Designing a minibinder against a DUF1878 domain-containing protein

A phenylalanine stands out from one helix of the target, with isoleucines on the turns to either side and charged residues along its edges. This aromatic ring is the landmark of the site on a DUF1878 domain-containing protein from Peptostreptococcaceae. The binder is a helical miniprotein of 88 residues. All structures here are models, so every effect on binding is a computed estimate that has not been tested by experiment.

Target sequence: MCGIDIDIMRKFDFIEFRQDLLFRNTGLDRVLFEYEITRKQYEDLKDLMNNYEVLISKNEEVNHNQFEQDIYNIVIQQSGNTYFVESLVLEFYKQEMYKEVFTSLYAHMDKRKFRSSNFNK

Starting binder sequence: HERLDRLSGAARILDRFYRRLRRFLREYRRNPRAGRAGLAELRQEFQERKEEFERAVDPEDEGFDPREMARRLFEDYLEFLVLLLRHQ

Computed backbone of the complex, before any changes:
């Protein structure tokens, strides 16, 4: 198998995933698209969120900085980008996904009426 | 359907290109010489459909900008075609 065929297939899968994101067009899909998240990275992100939700449900101590580093280890092209992480976790929360992560680690962002640039959209 | 209602026209245009690109890649793999001859036409078609898409979405996107996502997606397709042109 030629290595170039693997690269071509990987790039085609990336484009296919981004087309799926556009078709669904949720706030989460737009974050995944904007930050150029691959299908593999998205699956890994979901696994990470599940793991943290389990820890929180067991009242295990979770660390905000470690959580963000874990995200960066999955999405290395966004390493250090706190706005990306905050956007991602918020959009998961809006989808009713992994809500405990948002409420435990990002509760300060639960000020919806002050975060809009033009209040009420 | 709620998901399709938001972007039904735009989604249809992109879906046709996606299927067309997949078909093109299959034929390109079998016969690179014939595929290379069709690349210029495919690029022009992508650009024309991109303009069509941009017109189709513009009137209803006041707080949401699917135009930017679609424009970047078309650019992704065009970059992919350039990658194929460089590769033997």
């Amino acid at each position: 198998m030629c290595g170039i065929d693997i690269d071509i297939m990987r790039k085609f899968d990336f484009i296919e995933f981004r087309q799926d994101l556009l078709f669904r067009n949720t706030g989460l899909d737009r974050v995944l698209f904007e930050y150029e998240i691959t299908r593999k990275q998205y699956e890994d992100l979901k696994d990470l969120m599940n793991n943290y939700e389990v820890l929180i449900s067991k009242n295990e101590e979770v660390n905000h900085n470690q959580f963000e580093q874990d995200i960066y280890n999955i999405v290395i092209q966004q390493s250090g980008n706190t706005y990306f992480v905050e956007s991602l976790v918020l959009e998961f929360y809006k989808q009713e996904m992994y809500k405990e992560v948002f409420t435990s680690l990002y509760a300060h962002m639960d000020k919806r009426k002050f975060r809009s640039s033009n209040f009420n959209k | 359907h709620e998901r399709l209602d938001r972007l039904s026209g735009a989604a249809r245009i992109l879906d046709r290109f996606y299927r067309r690109l997949r078909r093109f890649l299959r034929e390109y793999r079998r016969n690179p010489r014939a595929g290379r001859a069709g690349l210029a036409e495919l690029r022009q078609e992508f650009q024309e459909r991109k303009e069509e898409f941009e017109r189709a979405v513009d009137p209803e996107d006041e707080g949401f900008d699917p135009r930017e996502m679609a424009r970047r997606l078309f650019e992704d397709y065009l970059e992919f075609l350039v990658l194929l042109l460089r590769h033997q």

The landmark is target F12. In the starting model, Y18, L21, R22 and L25 from binder helix 1 gather around it, along with F80 from binder helix 3. Both helices continue along the site toward target L22, F23 and F33. Each round makes one replacement in the binder and compares the result with the template, meaning the best design so far. At first, the template is the starting binder.

Round 1 makes the replacement Y77R, and the predicted effect is negative. In the template, this helix 3 tyrosine rests against target I15 and hydrogen-bonds to target Q19. With arginine, the model cannot place the binder reliably. Arginine can donate hydrogen bonds too, but it is flexible and charged, so it is probably a poor substitute for a ring lying against an isoleucine.

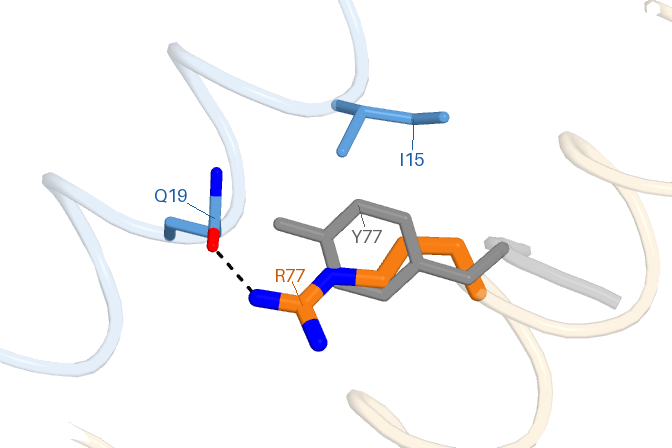
Y77R beside target I15 and Q19, with the old side chain in gray, the new one in orange and target residues in blue. These views use one predicted model apiece and draw its polar contacts as dashes; the text counts only contacts that most of the models share.

Round 2 tries L84I, also with a negative predicted effect. The leucine, late in helix 3, touches target I8, whereas the variant has no dependable binding position. The two side chains are isomers, but isoleucine branches closer to the backbone and is less comfortable in a helix. Shape may therefore matter here as well as hydrophobicity.

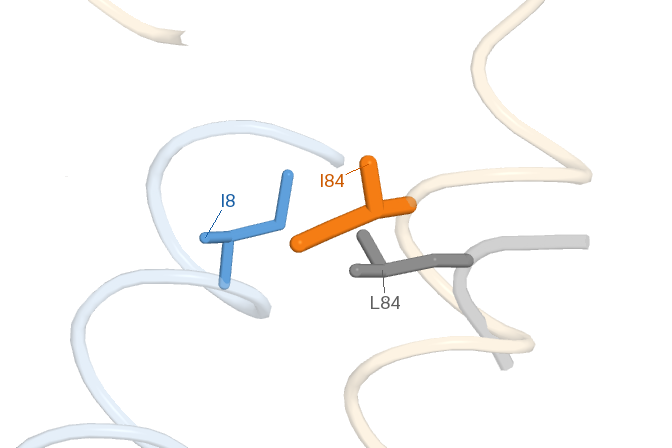
L84I beside target I8.

In round 3, L14F has a negative predicted effect. Binder L14 on helix 1 only grazes target Q19, L22 and F23. A larger ring might seem a way to close that gap, yet the modeled complex becomes uncertain. A light contact does not necessarily mean there is room for more bulk.

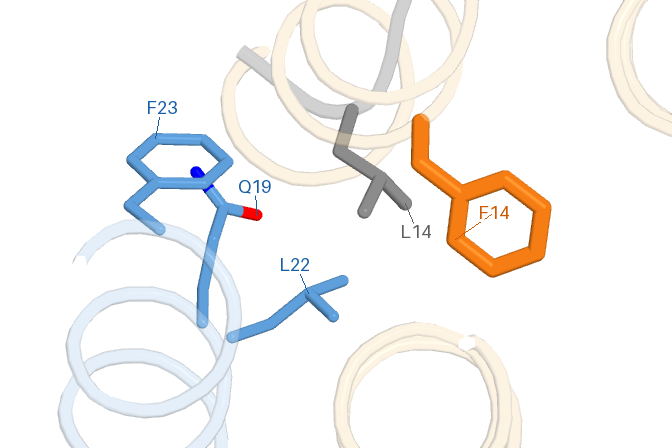
L14F near target Q19, L22 and F23, with the variant superimposed on the template's pose.

The predicted effect of L21R, in round 4, is negative. Binder L21 is part of the helix 1 cluster around target F12, and the arginine variant finds no convincing placement. Putting a charge into this largely nonpolar cluster would likely carry a cost, because a charged group gives up water when it is buried.

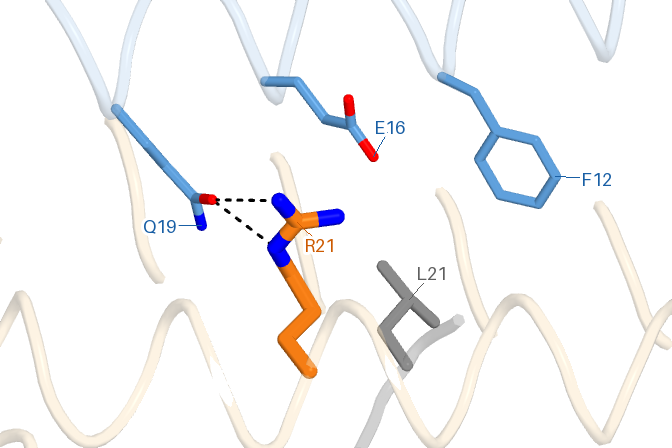
L21R with target F12, E16 and Q19.

Round 5 brings A11P, for which the predicted effect is negative. Binder A11 lies against target F23, and with proline the arrangement of the complex is in doubt. Proline lacks the backbone NH needed for helical hydrogen bonding. The result may thus reflect a disturbed helix 1, and it says little about other side chains at this position.

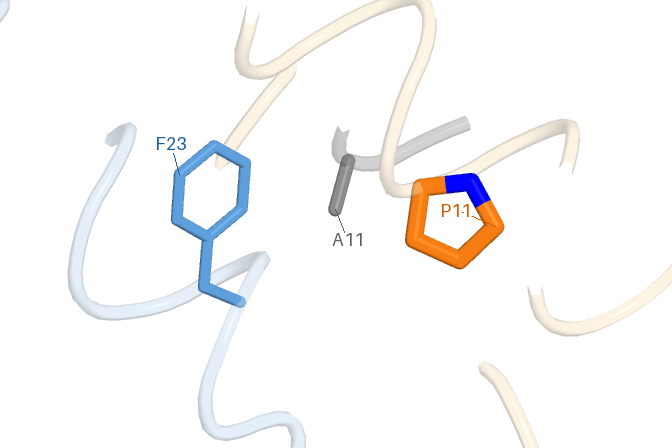
A11P near target F23, with the variant superimposed on the template's pose.

For F80S in round 6, the predicted effect is negative. Binder F80 spreads across target I8, K11, F12 and I15. Serine is small and polar, and the variant yields no trustworthy complex. A plausible reading is that this template depends on the cover that the ring gives to the patch.

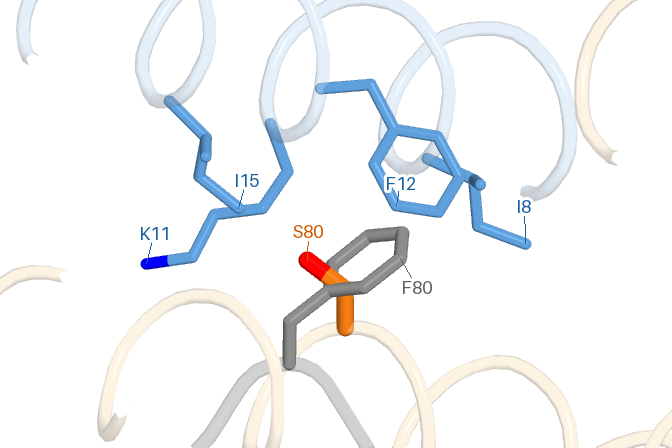
F80S facing target I8, K11, F12 and I15.

Round 7 tests L25N, and its predicted effect is negative as well. Binder L25 is another neighbor of target F12, and once it is replaced the binder's position is unresolved. Asparagine is not far from leucine in size, but its amide needs hydrogen-bond partners that a phenyl ring cannot readily supply. It is also a weaker helix former.

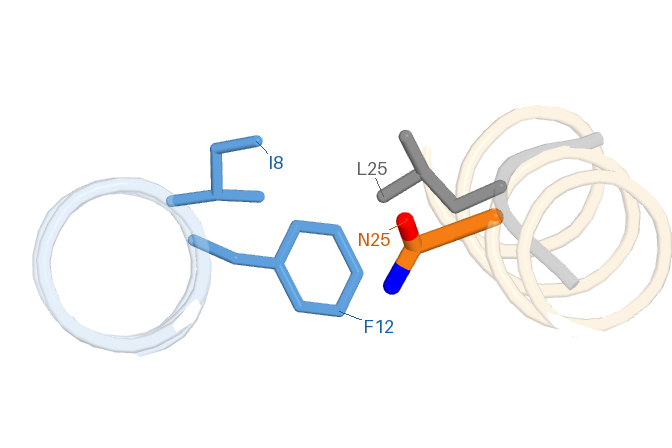
L25N near target I8 and F12, with the variant superimposed on the template's pose.

With F80I, round 8 gives a negative predicted effect. Isoleucine keeps the position hydrophobic, but the model again fails to settle on a binding mode. Taken with the serine result, this suggests that nonpolar character alone does not replace the ring's broad contact with target I8, K11, F12 and I15, at least in this template.

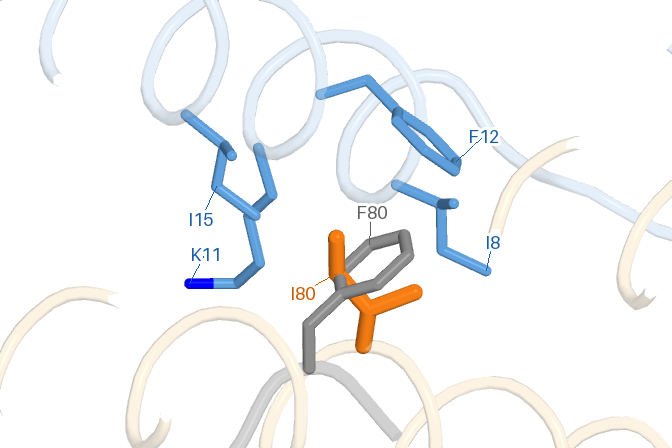
F80I facing target I8, K11, F12 and I15.

Round 9 introduces L73F, and the predicted effect comes out negative. Binder L73, in helix 3, sits against target R18 and Q19. The phenylalanine variant cannot be positioned with any assurance. A wide, rigid ring may crowd a part of the interface that leucine already fills adequately.

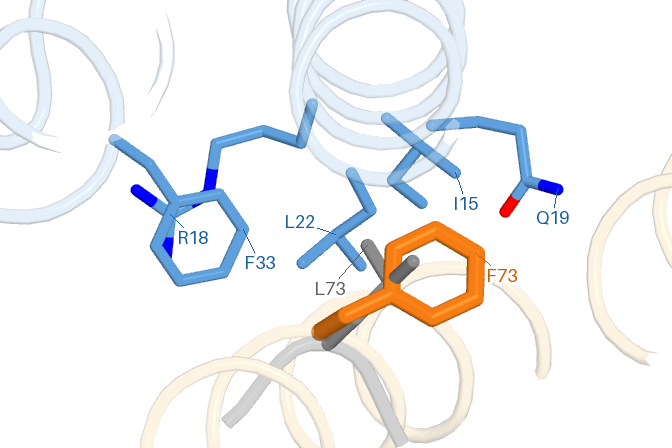
L73F among target I15, R18, Q19, L22 and F33.

R72P follows in round 10, with a negative predicted effect. Binder R72 leans on target F33 and forms a salt bridge with target E36, although it also lies near the like charge of target R18. The proline variant has no reliable modeled position. Proline both removes the arginine and strains helix 3, and this round cannot separate those causes.

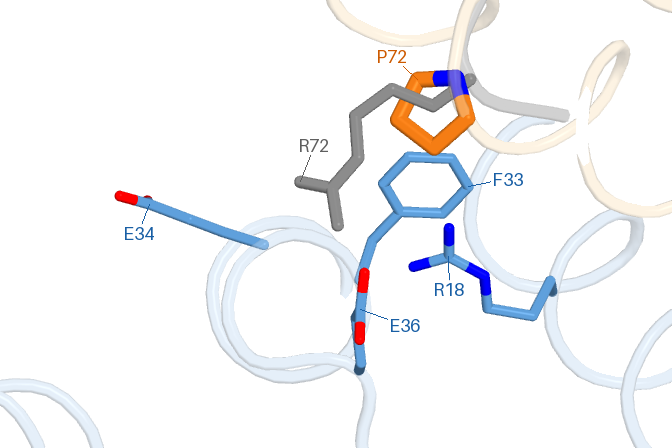
R72P with target R18, F33, E34 and E36.

In round 11 the replacement is R22K, and the predicted effect is negative. Binder R22 lies against target F12. Lysine preserves the charge, yet the docking becomes uncertain. Arginine's flat guanidinium group may suit an aromatic neighbor better than lysine's compact amine does, though no dependable structure of the variant is available to check this.

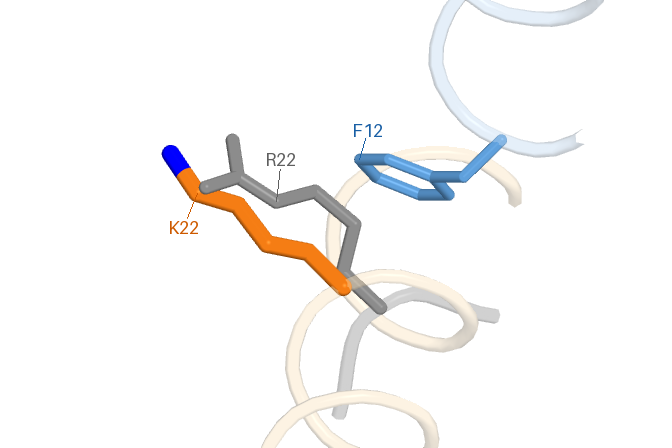
R22K beside target F12.

Round 12 makes A11M, and the predicted effect is strongly positive. Where alanine touched target F23, methionine reaches target L22. Elsewhere, binder F64 loses its contact with target N25. Methionine is long, nonpolar and, unlike proline, at home in a helix, so it can probably adapt to the hydrophobic surface around target L22 and F23 while leaving helix 1 intact. The A11M design becomes the template.

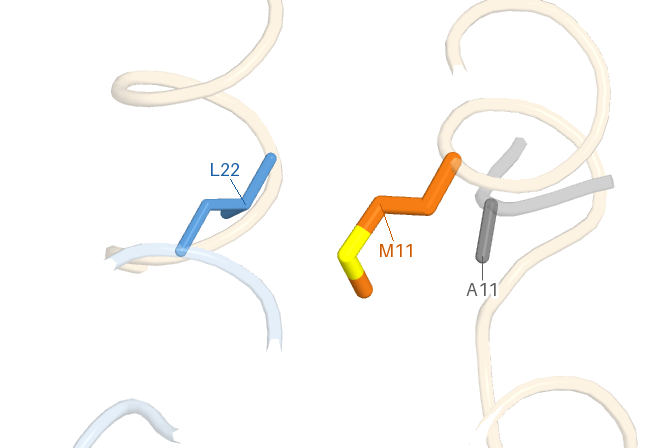
A11M beside target L22, with the previous binder superimposed on the new pose.

Round 13 adds F17I, with a positive predicted effect. Neither phenylalanine nor isoleucine at this helix 1 position keeps a consistent contact with the target, so the contacts do not explain the gain. A change in the binder's internal packing is one possibility. The replacement is carried forward, making the template A11M/F17I.

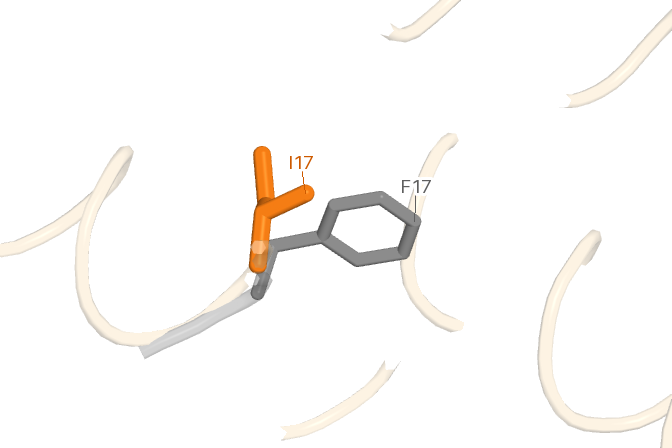
F17I, with no target residue close enough to be drawn.

For D65Y in round 14, the predicted effect is large and positive. The aspartate, at the start of helix 3, has no lasting contact with the target. Tyrosine lies against target R30, E34 and N118 and hydrogen-bonds to E34. Its ring offers a broad surface to these side chains, and its hydroxyl can pair with a carboxylate that aspartate would repel.

The neighborhood adjusts too. Binder P66 takes over from binder F64 against target R30, binder L73 gains contact with target L22 and F33, and binder R72 is no longer close to the like charge of target R18. The benefit probably combines the tyrosine's own contacts with better seating of helix 3. The template is now A11M/F17I/D65Y.

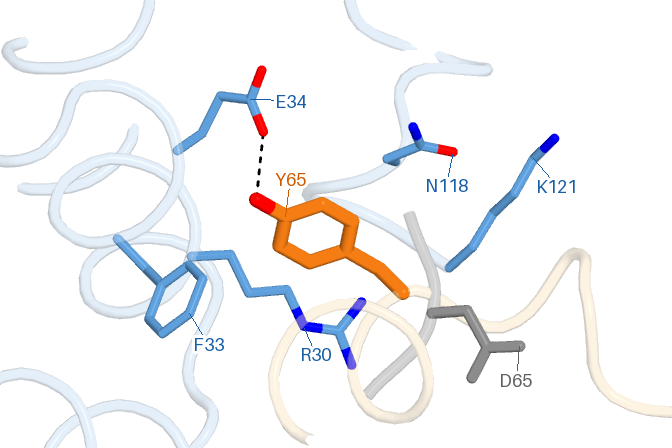
D65Y with target R30, F33, E34, N118 and K121.

Round 15 tries R72S, and the predicted effect is about neutral. In this template, binder R72 touches target F33 and makes its salt bridge with target E34. Serine gives up the bridge, keeps the F33 contact and hydrogen-bonds to target R18, which may be an even trade. Arginine is evidently dispensable in this model, hinting that proline's earlier penalty came from the backbone. The template keeps R72.

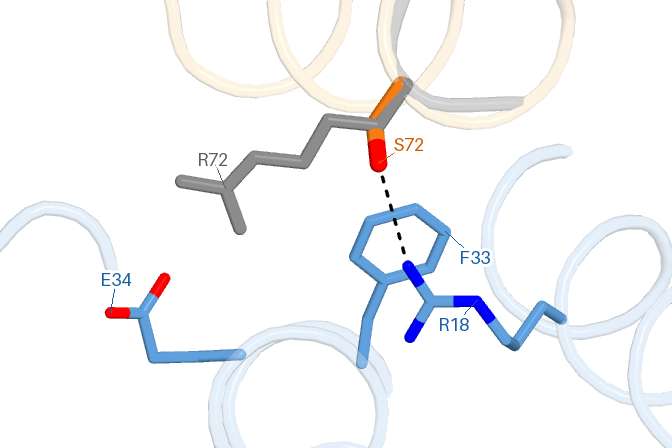
R72S with target R18, F33 and E34.

The predicted effect of F80V, in round 16, is essentially nil. Of the ring's contacts with target I8, K11, F12 and I15, valine retains only K11. Binder E79 gains a contact and a salt bridge with that lysine, while binder H87 loses touch with target I8. Serine and isoleucine both fared worse here, but they were tested in the starting binder. The improved template may depend less on the ring, with the new salt bridge perhaps making up some of the loss. F80 stays.

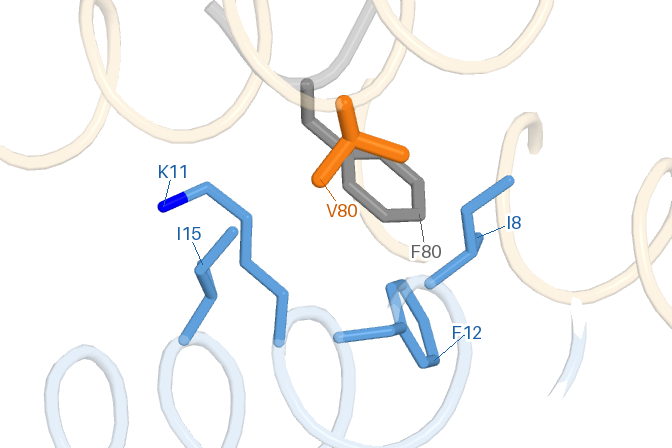
F80V facing target I8, K11, F12 and I15.

Round 17 makes L83R, with little change in predicted binding. Binder L83, near the end of helix 3, touches target I8 in this template, and arginine does the same. The nonpolar stem of arginine can probably stand in for leucine while its charged tip stays in water. The replacement is not adopted.

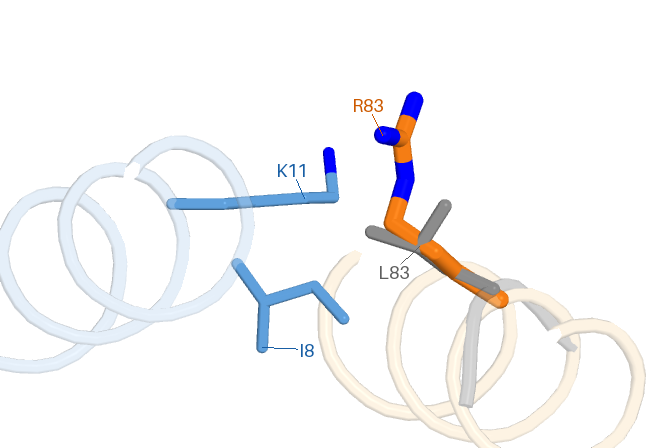
L83R near target I8 and K11.

In round 18, R29D has a roughly neutral predicted effect. Binder R29, at the end of helix 1, just brushes target M9, and aspartate makes no persistent contact. That even a charge reversal matters so little suggests a position at the margin of the site. The template is unchanged.

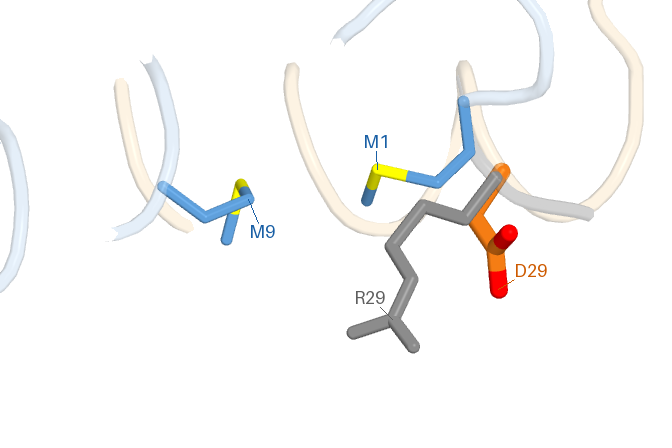
R29D near target M1 and M9.

The best design overall is A11M/F17I/D65Y. Its predicted binding is far better than that of the starting binder, and its interface is modeled with confidence. In this final model, binder M11 rests against target F23 rather than L22, so its exact partner on that hydrophobic patch is less certain than its predicted benefit.

Final binder sequence: HERLDRLSGAMRILDRIYRRLRRFLREYRRNPRAGRAGLAELRQEFQERKEEFERAVDPEDEGFYPREMARRLFEDYLEFLVLLLRHQ

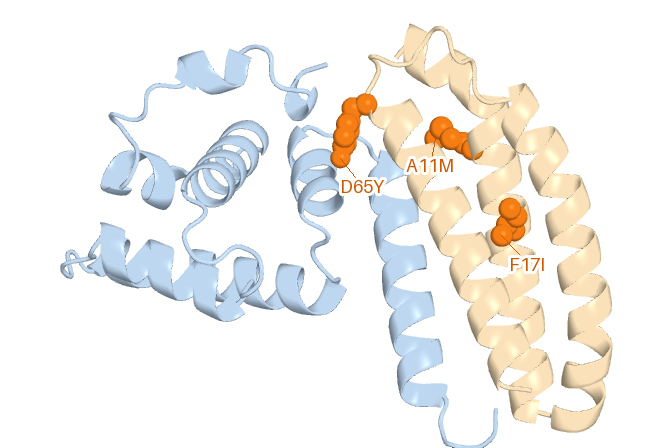
The whole final complex, with the target in pale blue, the binder in pale orange and the side chains that differ from the start as orange spheres.

For this target, the predictions favor a binder that covers the nonpolar stripe of target I8, F12, I15, L22 and F23 and meets its polar edges with matching groups. Around target F12, that means leucines at binder positions 21 and 25, arginine at 22, and Y18, which also hydrogen-bonds to target E16. Along helix 3, binder L73 fits among target R18, Q19, L22 and F33, binder D76 pairs with target R18, and binder Y77 combines contact with target I15 and a hydrogen bond to target Q19. Binder F80 and L84 cover the target I8 end. Y18 and D76 were never varied, so their roles rest on the modeled contacts alone.

The largest predicted gains come from giving small side chains more reach: a flexible, nonpolar methionine at binder position 11, and a tyrosine at 65 that meets target R30, E34 and N118. Isoleucine at 17 is favored without a direct contact. In the improved binder, positions 29, 72, 80 and 83 each tolerate the alternative tested there, with no clear benefit.

The predictions argue against proline within the contact helices, polar or charged substitutes for the leucines around target F12, arginine at binder position 77, and phenylalanine at 14 or 73. Even L84I and R22K, conservative as they look, are disfavored. All these penalties come from the starting binder, and position 80 suggests that tolerance can change once the rest of the modeled interface improves.